User: What surface of the target, homogentisate 1,2-dioxygenase from Sphingomonas, does this nanobody cover?

Target sequence, possibly one domain of the protein: MLLLALLLGQAVPAPAPQPAPTPAPCTAMAGLPAALAAWTLPGQGSPGDLTRPVVLRSLTPEGQAKLDARPPVKTVADALALLNATPEPAQSGGVARIGFRIDRAGTYGIALDQPGWIEVAPKDGSALTSVAHGHGPECSTIRKIVRFDLQPGLYVLRLSKLTKPQAKVMLVAGE

Starting nanobody: DVQLVESGGGLVQPGGSLRLSCAASESISLFLIMAWYRQGPGEQRELVAVIFSDETTAYADSVKGRFTISRDNAKNMVYLLMSNLRPEDTAVYYCNRGGRPPWGQGTQVTVSS

The predicted pose of the binder on its target:
């Protein structure tokens, strides 16, 4: 009775390919470069100072134009008129603006949390040409950073083609 | 979505001062207008002071020169400094985004001898 021991001939299936390691979950904003660390602060910047994050309301271009054309607010009656005319946020295609000051010449970035167009102009001047642009760090909420060479002075940041009803921005010093 | 929490009210004698605070659950830089309202007993809610995102302010005539509205974006706070308080300033004070729901619980200010 010759029984060939075929047990040695059983092909052990090659180990199934191990799935690629799942990337580590993002610990959003942890470990940002020092120049971007302020992005995680809960506080808000203010008009004239964007070195902390500011969250801006996205408006339709028509709504922003109405606010820009408003008369000076001197009384509660003036304020009530503006409350009745306050535009709703734009869901897409919106605009936002804020003024800021530069005290020292240098290259500055504008960090933004979404797709959109970033323009910087001197207060009484035309839009400047950017000198660099790119994405924010991996696992951050910074979608893009656009950089400009700025001299000391007053500037206006203008955002357009926004995709959310609000936009988070911050001024970043250095390259 | 936005929660606004008023605090700093209390009982004070005529001529006294109080500072009301408003904490917001979202960035106040989103709000083009922040305002303080008050509602006295049996009265309608009335606008007292407004502050815009550019820090422009305006006041009701009854409080002008005595009340000061301010904002601190870094602390996410709006304030109402009330000076030289009078019995007619007795009301529940509300912080709001320019008359839009929801309203907070408010903070009671009572000016009485």
């Amino acid at each position: 009775m010759l029984l060939l021991a075929l047990l040695l001939g059983q092909a052990v299936p090659a180990p199934a390919p191990q799935p690629a390691p799942t990337p580590a979950p993002c610990t959003a904003m942890a470990g940002l470069p020092a120049a971007l660390a302020a992005w995680t602060l809960p506080g808000q910047g203010s008009p004239g100072d964007l070195t902390r994050p500011v969250v801006l309301r996205s408006l339709t271009p028509e709504g922003q134009a109405k606010l820009d054309a408003r008369p000076p607010v001197k009384t509660v009656a003036d304020a009530l008129a503006l409350l009745n005319a306050t535009p709703e946020p734009a869901q897409s295609g919106g605009v936002a603006r804020i003024g800021f000051r530069i005290d020292r010449a240098g290259t500055y970035g504008i960090a933004l949390d979404q797709p959109g167009w970033i323009e910087v102009a001197p207060k009484d001047g035309s839009a400047l040409t950017s000198v660099a642009h790119g994405h924010g760090p991996e696992c951050s909420t910074i979608r893009k950073i656009v950089r400009f060479d700025l001299q000391p002075g007053l500037y206006v940041l203008r955002l357009s083609k926004l995709t959310k009803p609000q936009a988070k921005v911050m001024l970043v010093a250095g390259e | 979505d936005v929660q606004l929490v008023e605090s700093g009210g209390g009982l004070v004698q005529p001529g006294g001062s109080l500072r009301l605070s408003c904490a917001a659950s979202e960035s106040i830089s989103l709000f083009l207008i922040m305002a303080w309202y008050r509602q006295g007993p049996g009265e309608q809610r009335e606008l007292v002071a407004v502050i815009f995102s550019d820090e422009t302010t305006a006041y009701a005539d009854s409080v002008k020169g005595r009340f000061t509205i301010s904002r601190d974006n870094a602390k996410n706070m709006v304030y109402l400094l009330m000076s030289n308080l009078r019995p007619e300033d007795t009301a529940v004070y509300y912080c709001n985004r320019g008359g839009r729901p929801p309203w907070g619980q408010g903070t009671q200010v009572t000016v009485s001898s």

Reply: It covers a largely hydrophobic helical patch around target Val76, Ala79, Leu82 and Leu83, along with strand residues Val55 and Arg57 and a loop at Gln44. The structures and binding outcomes described here are all computed, not measured. Numbering is sequential along each chain and follows no antibody scheme. Each candidate is built on and compared with the best design so far, called the template.

User: What happens with binder Ser29Asp in CDR1 and Tyr59Phe in CDR2?

Reply: Predicted binding is reduced. Ser29 hydrogen-bonds to the backbone of target Val55, while Tyr59 only grazes target Val76. The candidate has no reliable placement, so its contacts are unknown. A charge may suit that backbone poorly, but the two changes cannot be separated.

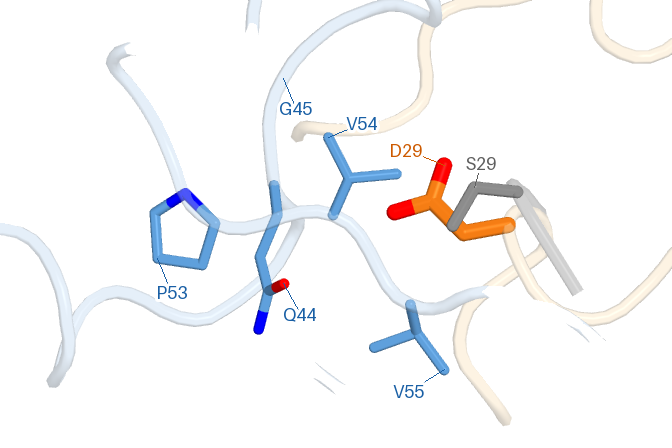
Ser29Asp near target Gln44, Val54 and Val55, with the old side chain gray, the new one orange and target residues blue. Only one of the repeated predictions is pictured each time, with dashes for its possible hydrogen bonds; only those that persist from model to model count as bonds in the text.

User: And Ser27Asp alone, in CDR1?

Reply: It reduces predicted binding. Ser27 hydrogen-bonds to target Gln44, and where aspartate would sit is uncertain. Aspartate cannot donate a hydrogen bond as serine does and is costlier to remove from water, either of which could matter.

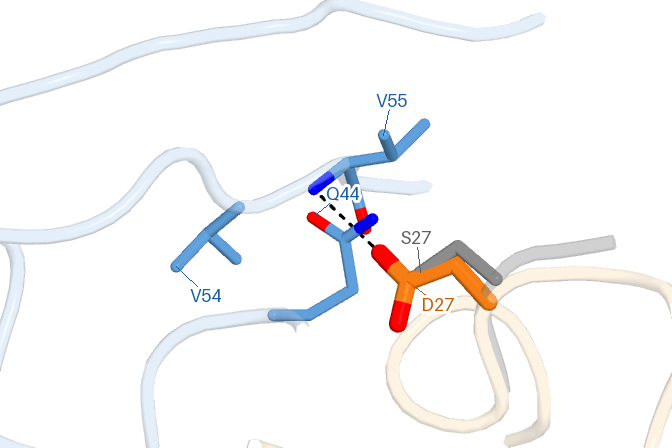
Ser27Asp with target Gln44, Val54 and Val55.

User: What does Val50Ala in CDR2 do?

Reply: Predicted binding is reduced here too. Val50 rests against target Ala79 on the helix. No dependable arrangement emerges with alanine, but removing two methyl groups plausibly leaves a gap opposite such a small target residue.

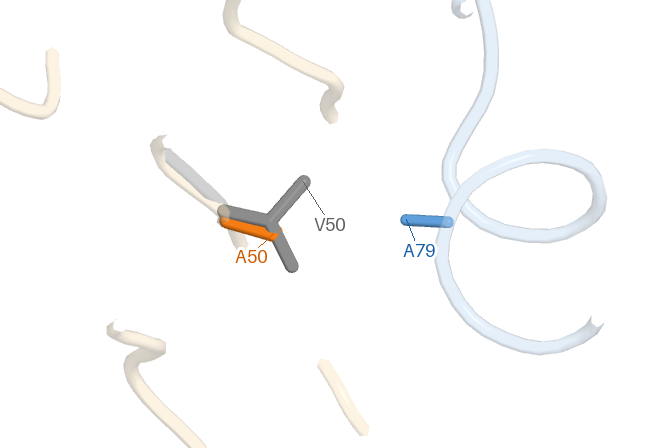
Val50Ala with target Ala79.

User: How about Phe52Trp with Ser53Tyr, both in CDR2?

Reply: The pair reduces predicted binding. Phe52 sits among target Val73, Ala79 and Leu82, and Ser53 just reaches target Pro47. Two larger side chains may crowd this area, though the modelled complex is too uncertain to show it.

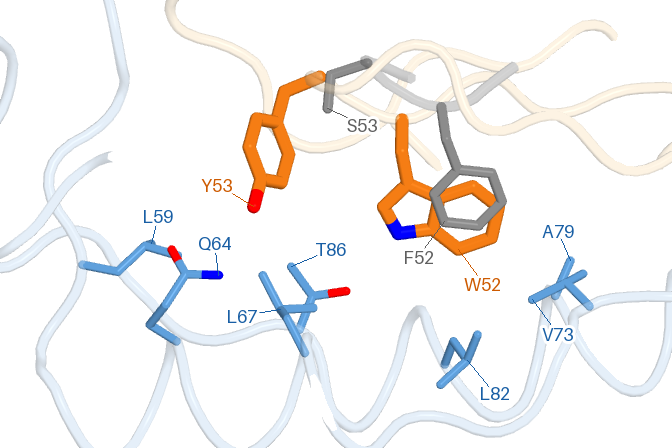
Phe52Trp and Ser53Tyr with target Leu67, Val73, Ala79 and Leu82.

User: What about Leu32Met in CDR1?

Reply: The result is reduced predicted binding. Leu32 lies against target Arg57 and Leu67, and methionine's contacts cannot be assigned. Both are hydrophobic, so leucine's branched shape may be what matters.

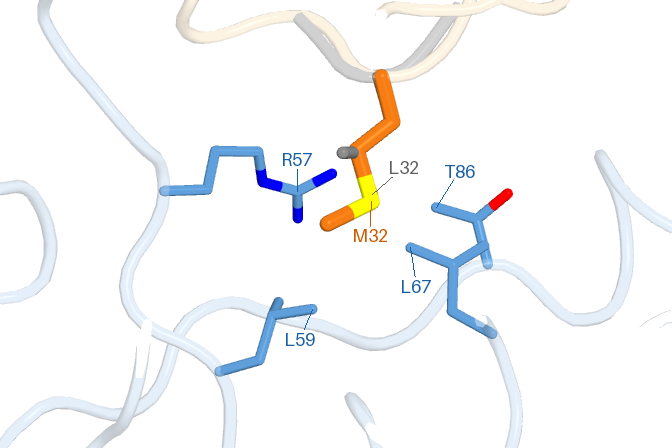
Leu32Met with target Arg57, Leu59, Leu67 and Thr86.

User: Suppose Ser27Asp is combined with Leu30Ala in the same loop?

Reply: Predicted binding is reduced relative to the template. Besides altering the hydrogen-bond partner of target Gln44, this trims a leucine that touches target Val55 and Gln166. Lost packing is a reasonable guess, but the binding geometry is unresolved and Ser27Asp is already unfavorable alone.

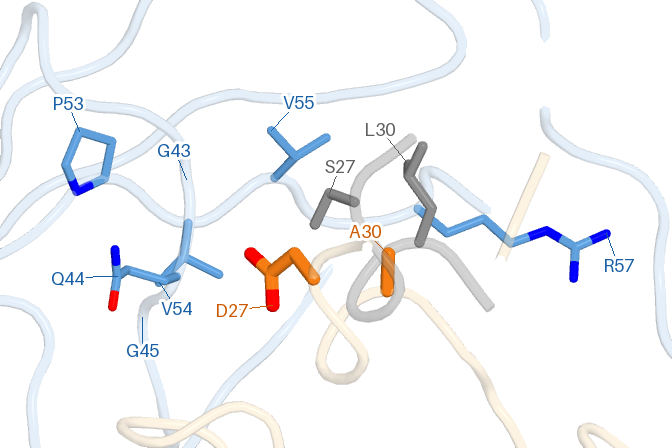
Ser27Asp and Leu30Ala with target Gln44, Val55 and Arg57.

User: And Ser27Asp with Tyr59Gln?

Reply: Again, predicted binding is reduced. The template's Ser27 bond to target Gln44 and faint Tyr59 contact with target Val76 have no trustworthy counterparts to compare. The aspartate could account for the result, so little is learned about glutamine.

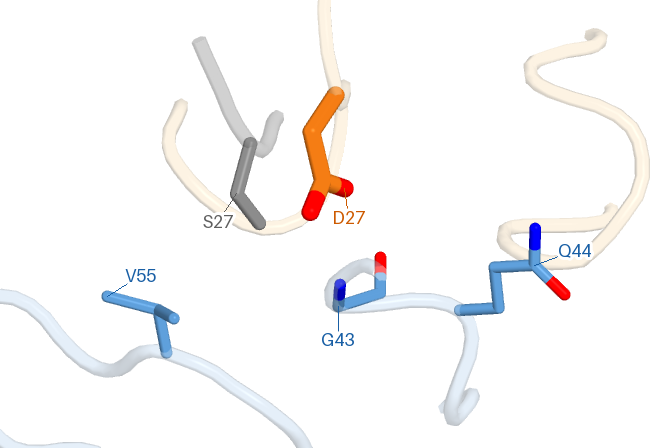
Ser27Asp with target Gly43, Gln44 and Val55.

User: How do Leu30Phe and Tyr59Leu fare?

Reply: They reduce predicted binding, and the nanobody's position becomes unclear. The space Leu30 fills by target Val55 and Gln166 may not accept a rigid ring. Replacing Tyr59 could also affect the nanobody itself, despite its marginal target contact.

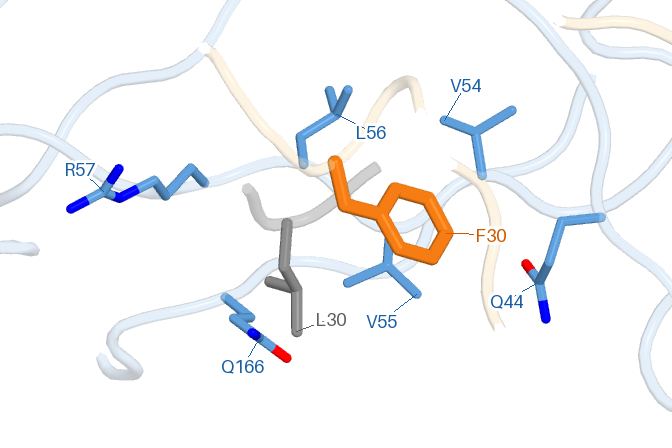
Leu30Phe with target Val55, Leu56, Arg57 and Gln166.

User: What comes of Phe52Tyr plus Arg100His in CDR3?

Reply: This candidate has reduced predicted binding, with no settled interface. Tyrosine adds a hydroxyl where Phe52 meets nonpolar target side chains. Arg100 forms a salt bridge with target Glu88 but also lies near the positive target Arg57, so a mostly neutral histidine would probably weaken both attraction and repulsion. Either change could be responsible.

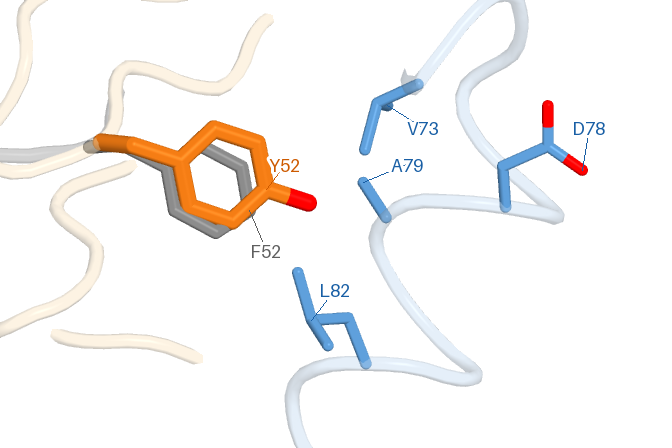
Phe52Tyr with target Val73, Asp78, Ala79 and Leu82.

User: What about Ser53Val and Thr56Phe in CDR2?

Reply: Predicted binding is reduced. Ser53 and Thr56 only brush target Pro47 and Val73, respectively, and their replacements cannot be placed with confidence. The contacts do not explain this result.

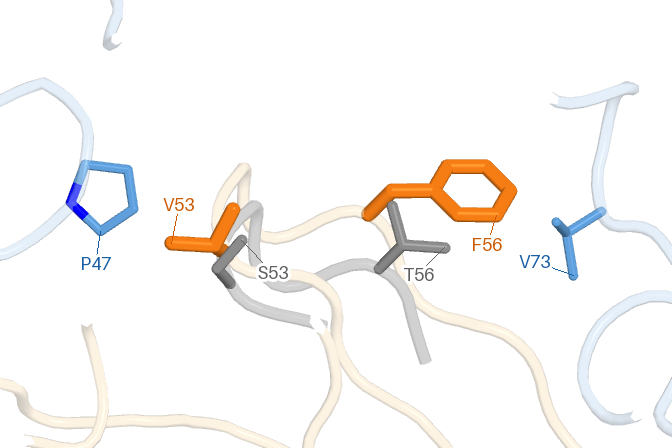
Ser53Val and Thr56Phe with target Pro47 and Val73.

User: And Ser27Leu with Leu30Asn?

Reply: Together they reduce predicted binding. Leucine cannot make Ser27's side-chain hydrogen bond to target Gln44, and asparagine puts a polar group where Leu30 meets target Val55. Both look like chemical mismatches, although there is no reliable complex to confirm that.

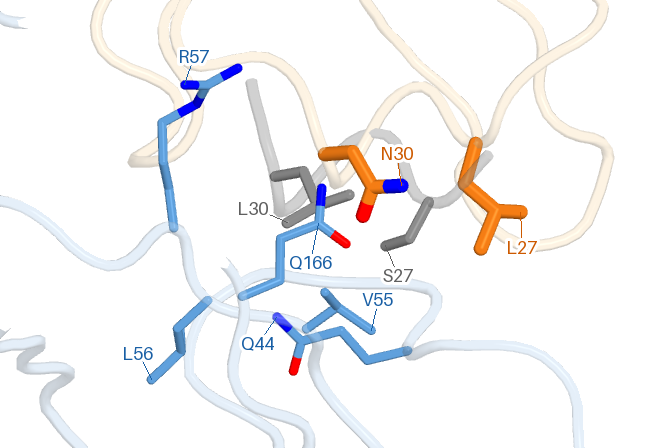
Ser27Leu and Leu30Asn with target Gln44, Val55 and Gln166.

User: What is the effect of Val50Phe with Phe52Leu?

Reply: Predicted binding is reduced, and the new contacts are undetermined. Val50 and Phe52 both touch target Ala79 in the template. Moving the ring to position 50 may crowd the helix while leaving less coverage of target Val73 and Leu82.

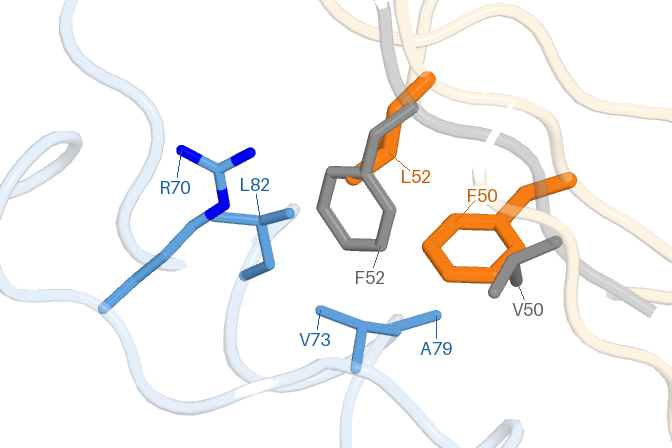
Val50Phe and Phe52Leu with target Val73, Ala79 and Leu82.

User: How about Ser29Asn with Phe52Met?

Reply: Predicted binding is improved, and this candidate becomes the template. Where Ser29 bonds to the target Val55 backbone, Asn29 hydrogen-bonds to target Gln44 and rests against it. Met52 keeps phenylalanine's contacts with target Val73 and Leu82 but gives up Ala79.

Elsewhere, binder Leu32, Ile33 and Ala58 gain contacts with target Leu82, Ala79 and Val76, respectively, and binder Arg100 is no longer close to target Arg57. Flexible methionine may let the helix settle against its neighbors, while a neutral amide can donate hydrogen bonds that aspartate cannot. Neither change can be credited alone.

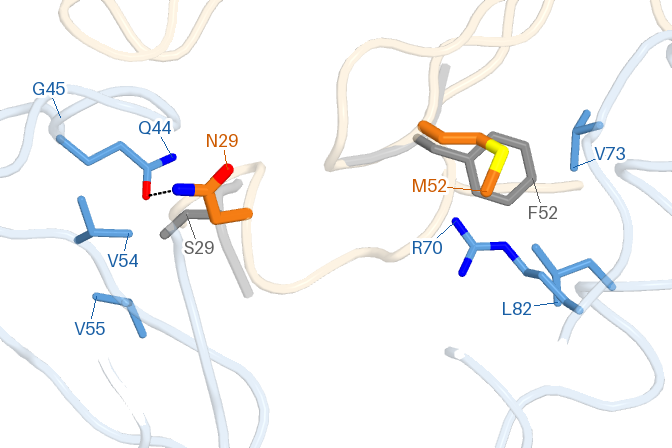
Ser29Asn and Phe52Met with target Gln44, Val55, Val73 and Leu82.

User: On that template, what do Ser53Arg and the CDR3 change Gly99Val do?

Reply: They improve predicted binding, and both are carried forward. Unlike serine, Arg53 lies firmly against target Pro47, and it hydrogen-bonds to the backbone of target Arg97. Val99 meets target Leu83, where glycine has no steady contact. Arginine's long stem and polar tip seem suited to that site, as does valine to the hydrophobic helix, but their shares are unknown.

Binder Ser27 and Asn29 also gain hydrogen bonds to the target Gly43 backbone, and binder Ile33 picks up contact with target Leu82. In exchange, binder Ser27 and Leu32 lose packing against target Val55 and Thr86, respectively, and binder Asp54 loses its salt bridge with target Arg70.

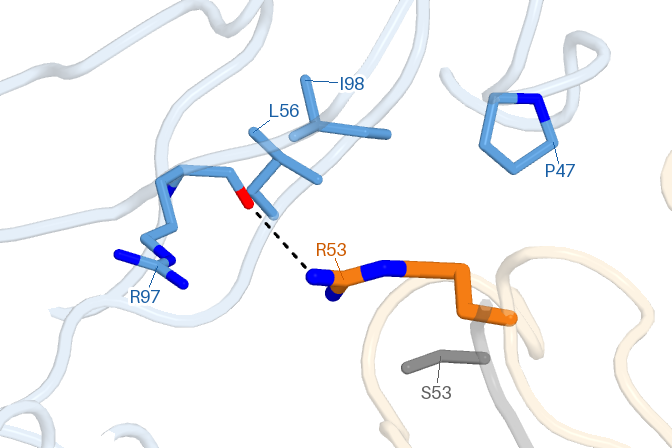
Ser53Arg with target Pro47, Leu56, Arg97 and Ile98.

User: What does Ala58Val in CDR2 do?

Reply: With this single change predicted binding is improved, so it is kept. Alanine touches target Thr75 and Val76, and valine extends that to Val73 and Lys74, probably by filling spare room beside the loop. Binder Leu30 gains contact with target Leu56, and binder Ala35 with target Leu83. The binder's own Arg97 comes near target Arg57, a possible repulsion that appears to be outweighed.

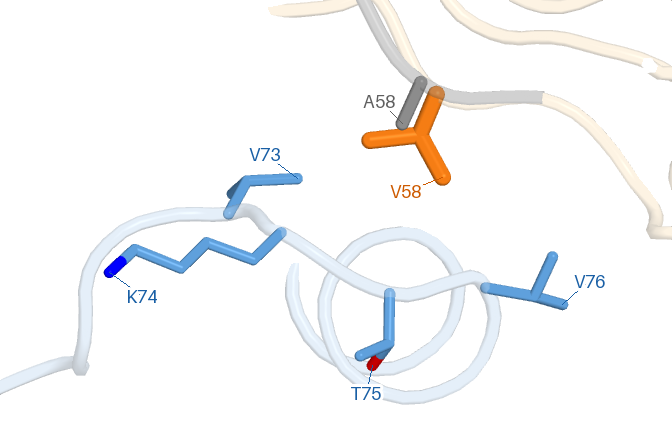
Ala58Val with target Val73, Lys74, Thr75 and Val76.

User: Which design is best overall?

Reply: The one carrying Ser29Asn, Phe52Met, Ser53Arg, Ala58Val and Gly99Val. Its predicted binding is greatly improved over the start, and its interface is modelled with confidence.

Final nanobody: DVQLVESGGGLVQPGGSLRLSCAASESINLFLIMAWYRQGPGEQRELVAVIMRDETTVYADSVKGRFTISRDNAKNMVYLLMSNLRPEDTAVYYCNRGVRPPWGQGTQVTVSS

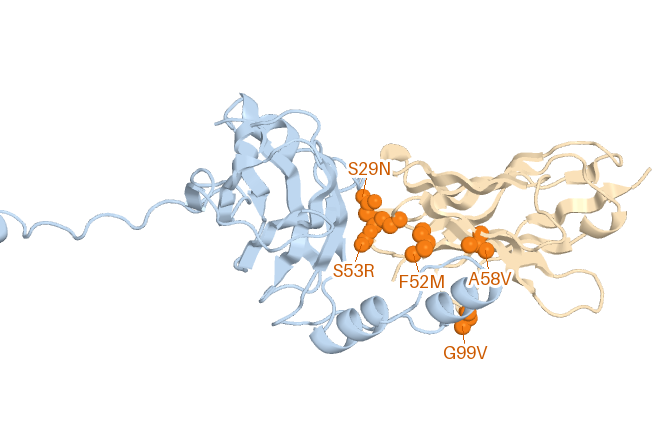
The whole final complex, with the target pale blue, the binder pale orange and side chains that differ from the start as orange spheres.

User: So what does this target want from a binder?

Reply: The predictions favor nonpolar, nonaromatic side chains over the target surface from Val73 to Leu83. Binder Leu32, Ile33, Ala35, framework Leu47, Val50, Met52, Val58 and Val99 supply them, while Leu30 covers the strand around target Val55. Beside this packing, they favor hydrogen bonds to the target backbone: neutral, polar binder Ser27 and Asn29 at the loop from Gly43 to Gly45, and a long Arg53 reaching target Arg97. Binder framework residues Asn73, Ala74 and Asn76 help hold target Gln44.

The clearest things to avoid in the binder are aspartate at 27, methionine at 32 and alanine at 50, each of which reduces predicted binding alone. Replacing Leu30, putting aspartate at 29, or using bulkier aromatics at 50 or 52 also looks unfavorable, though that evidence comes only from paired changes.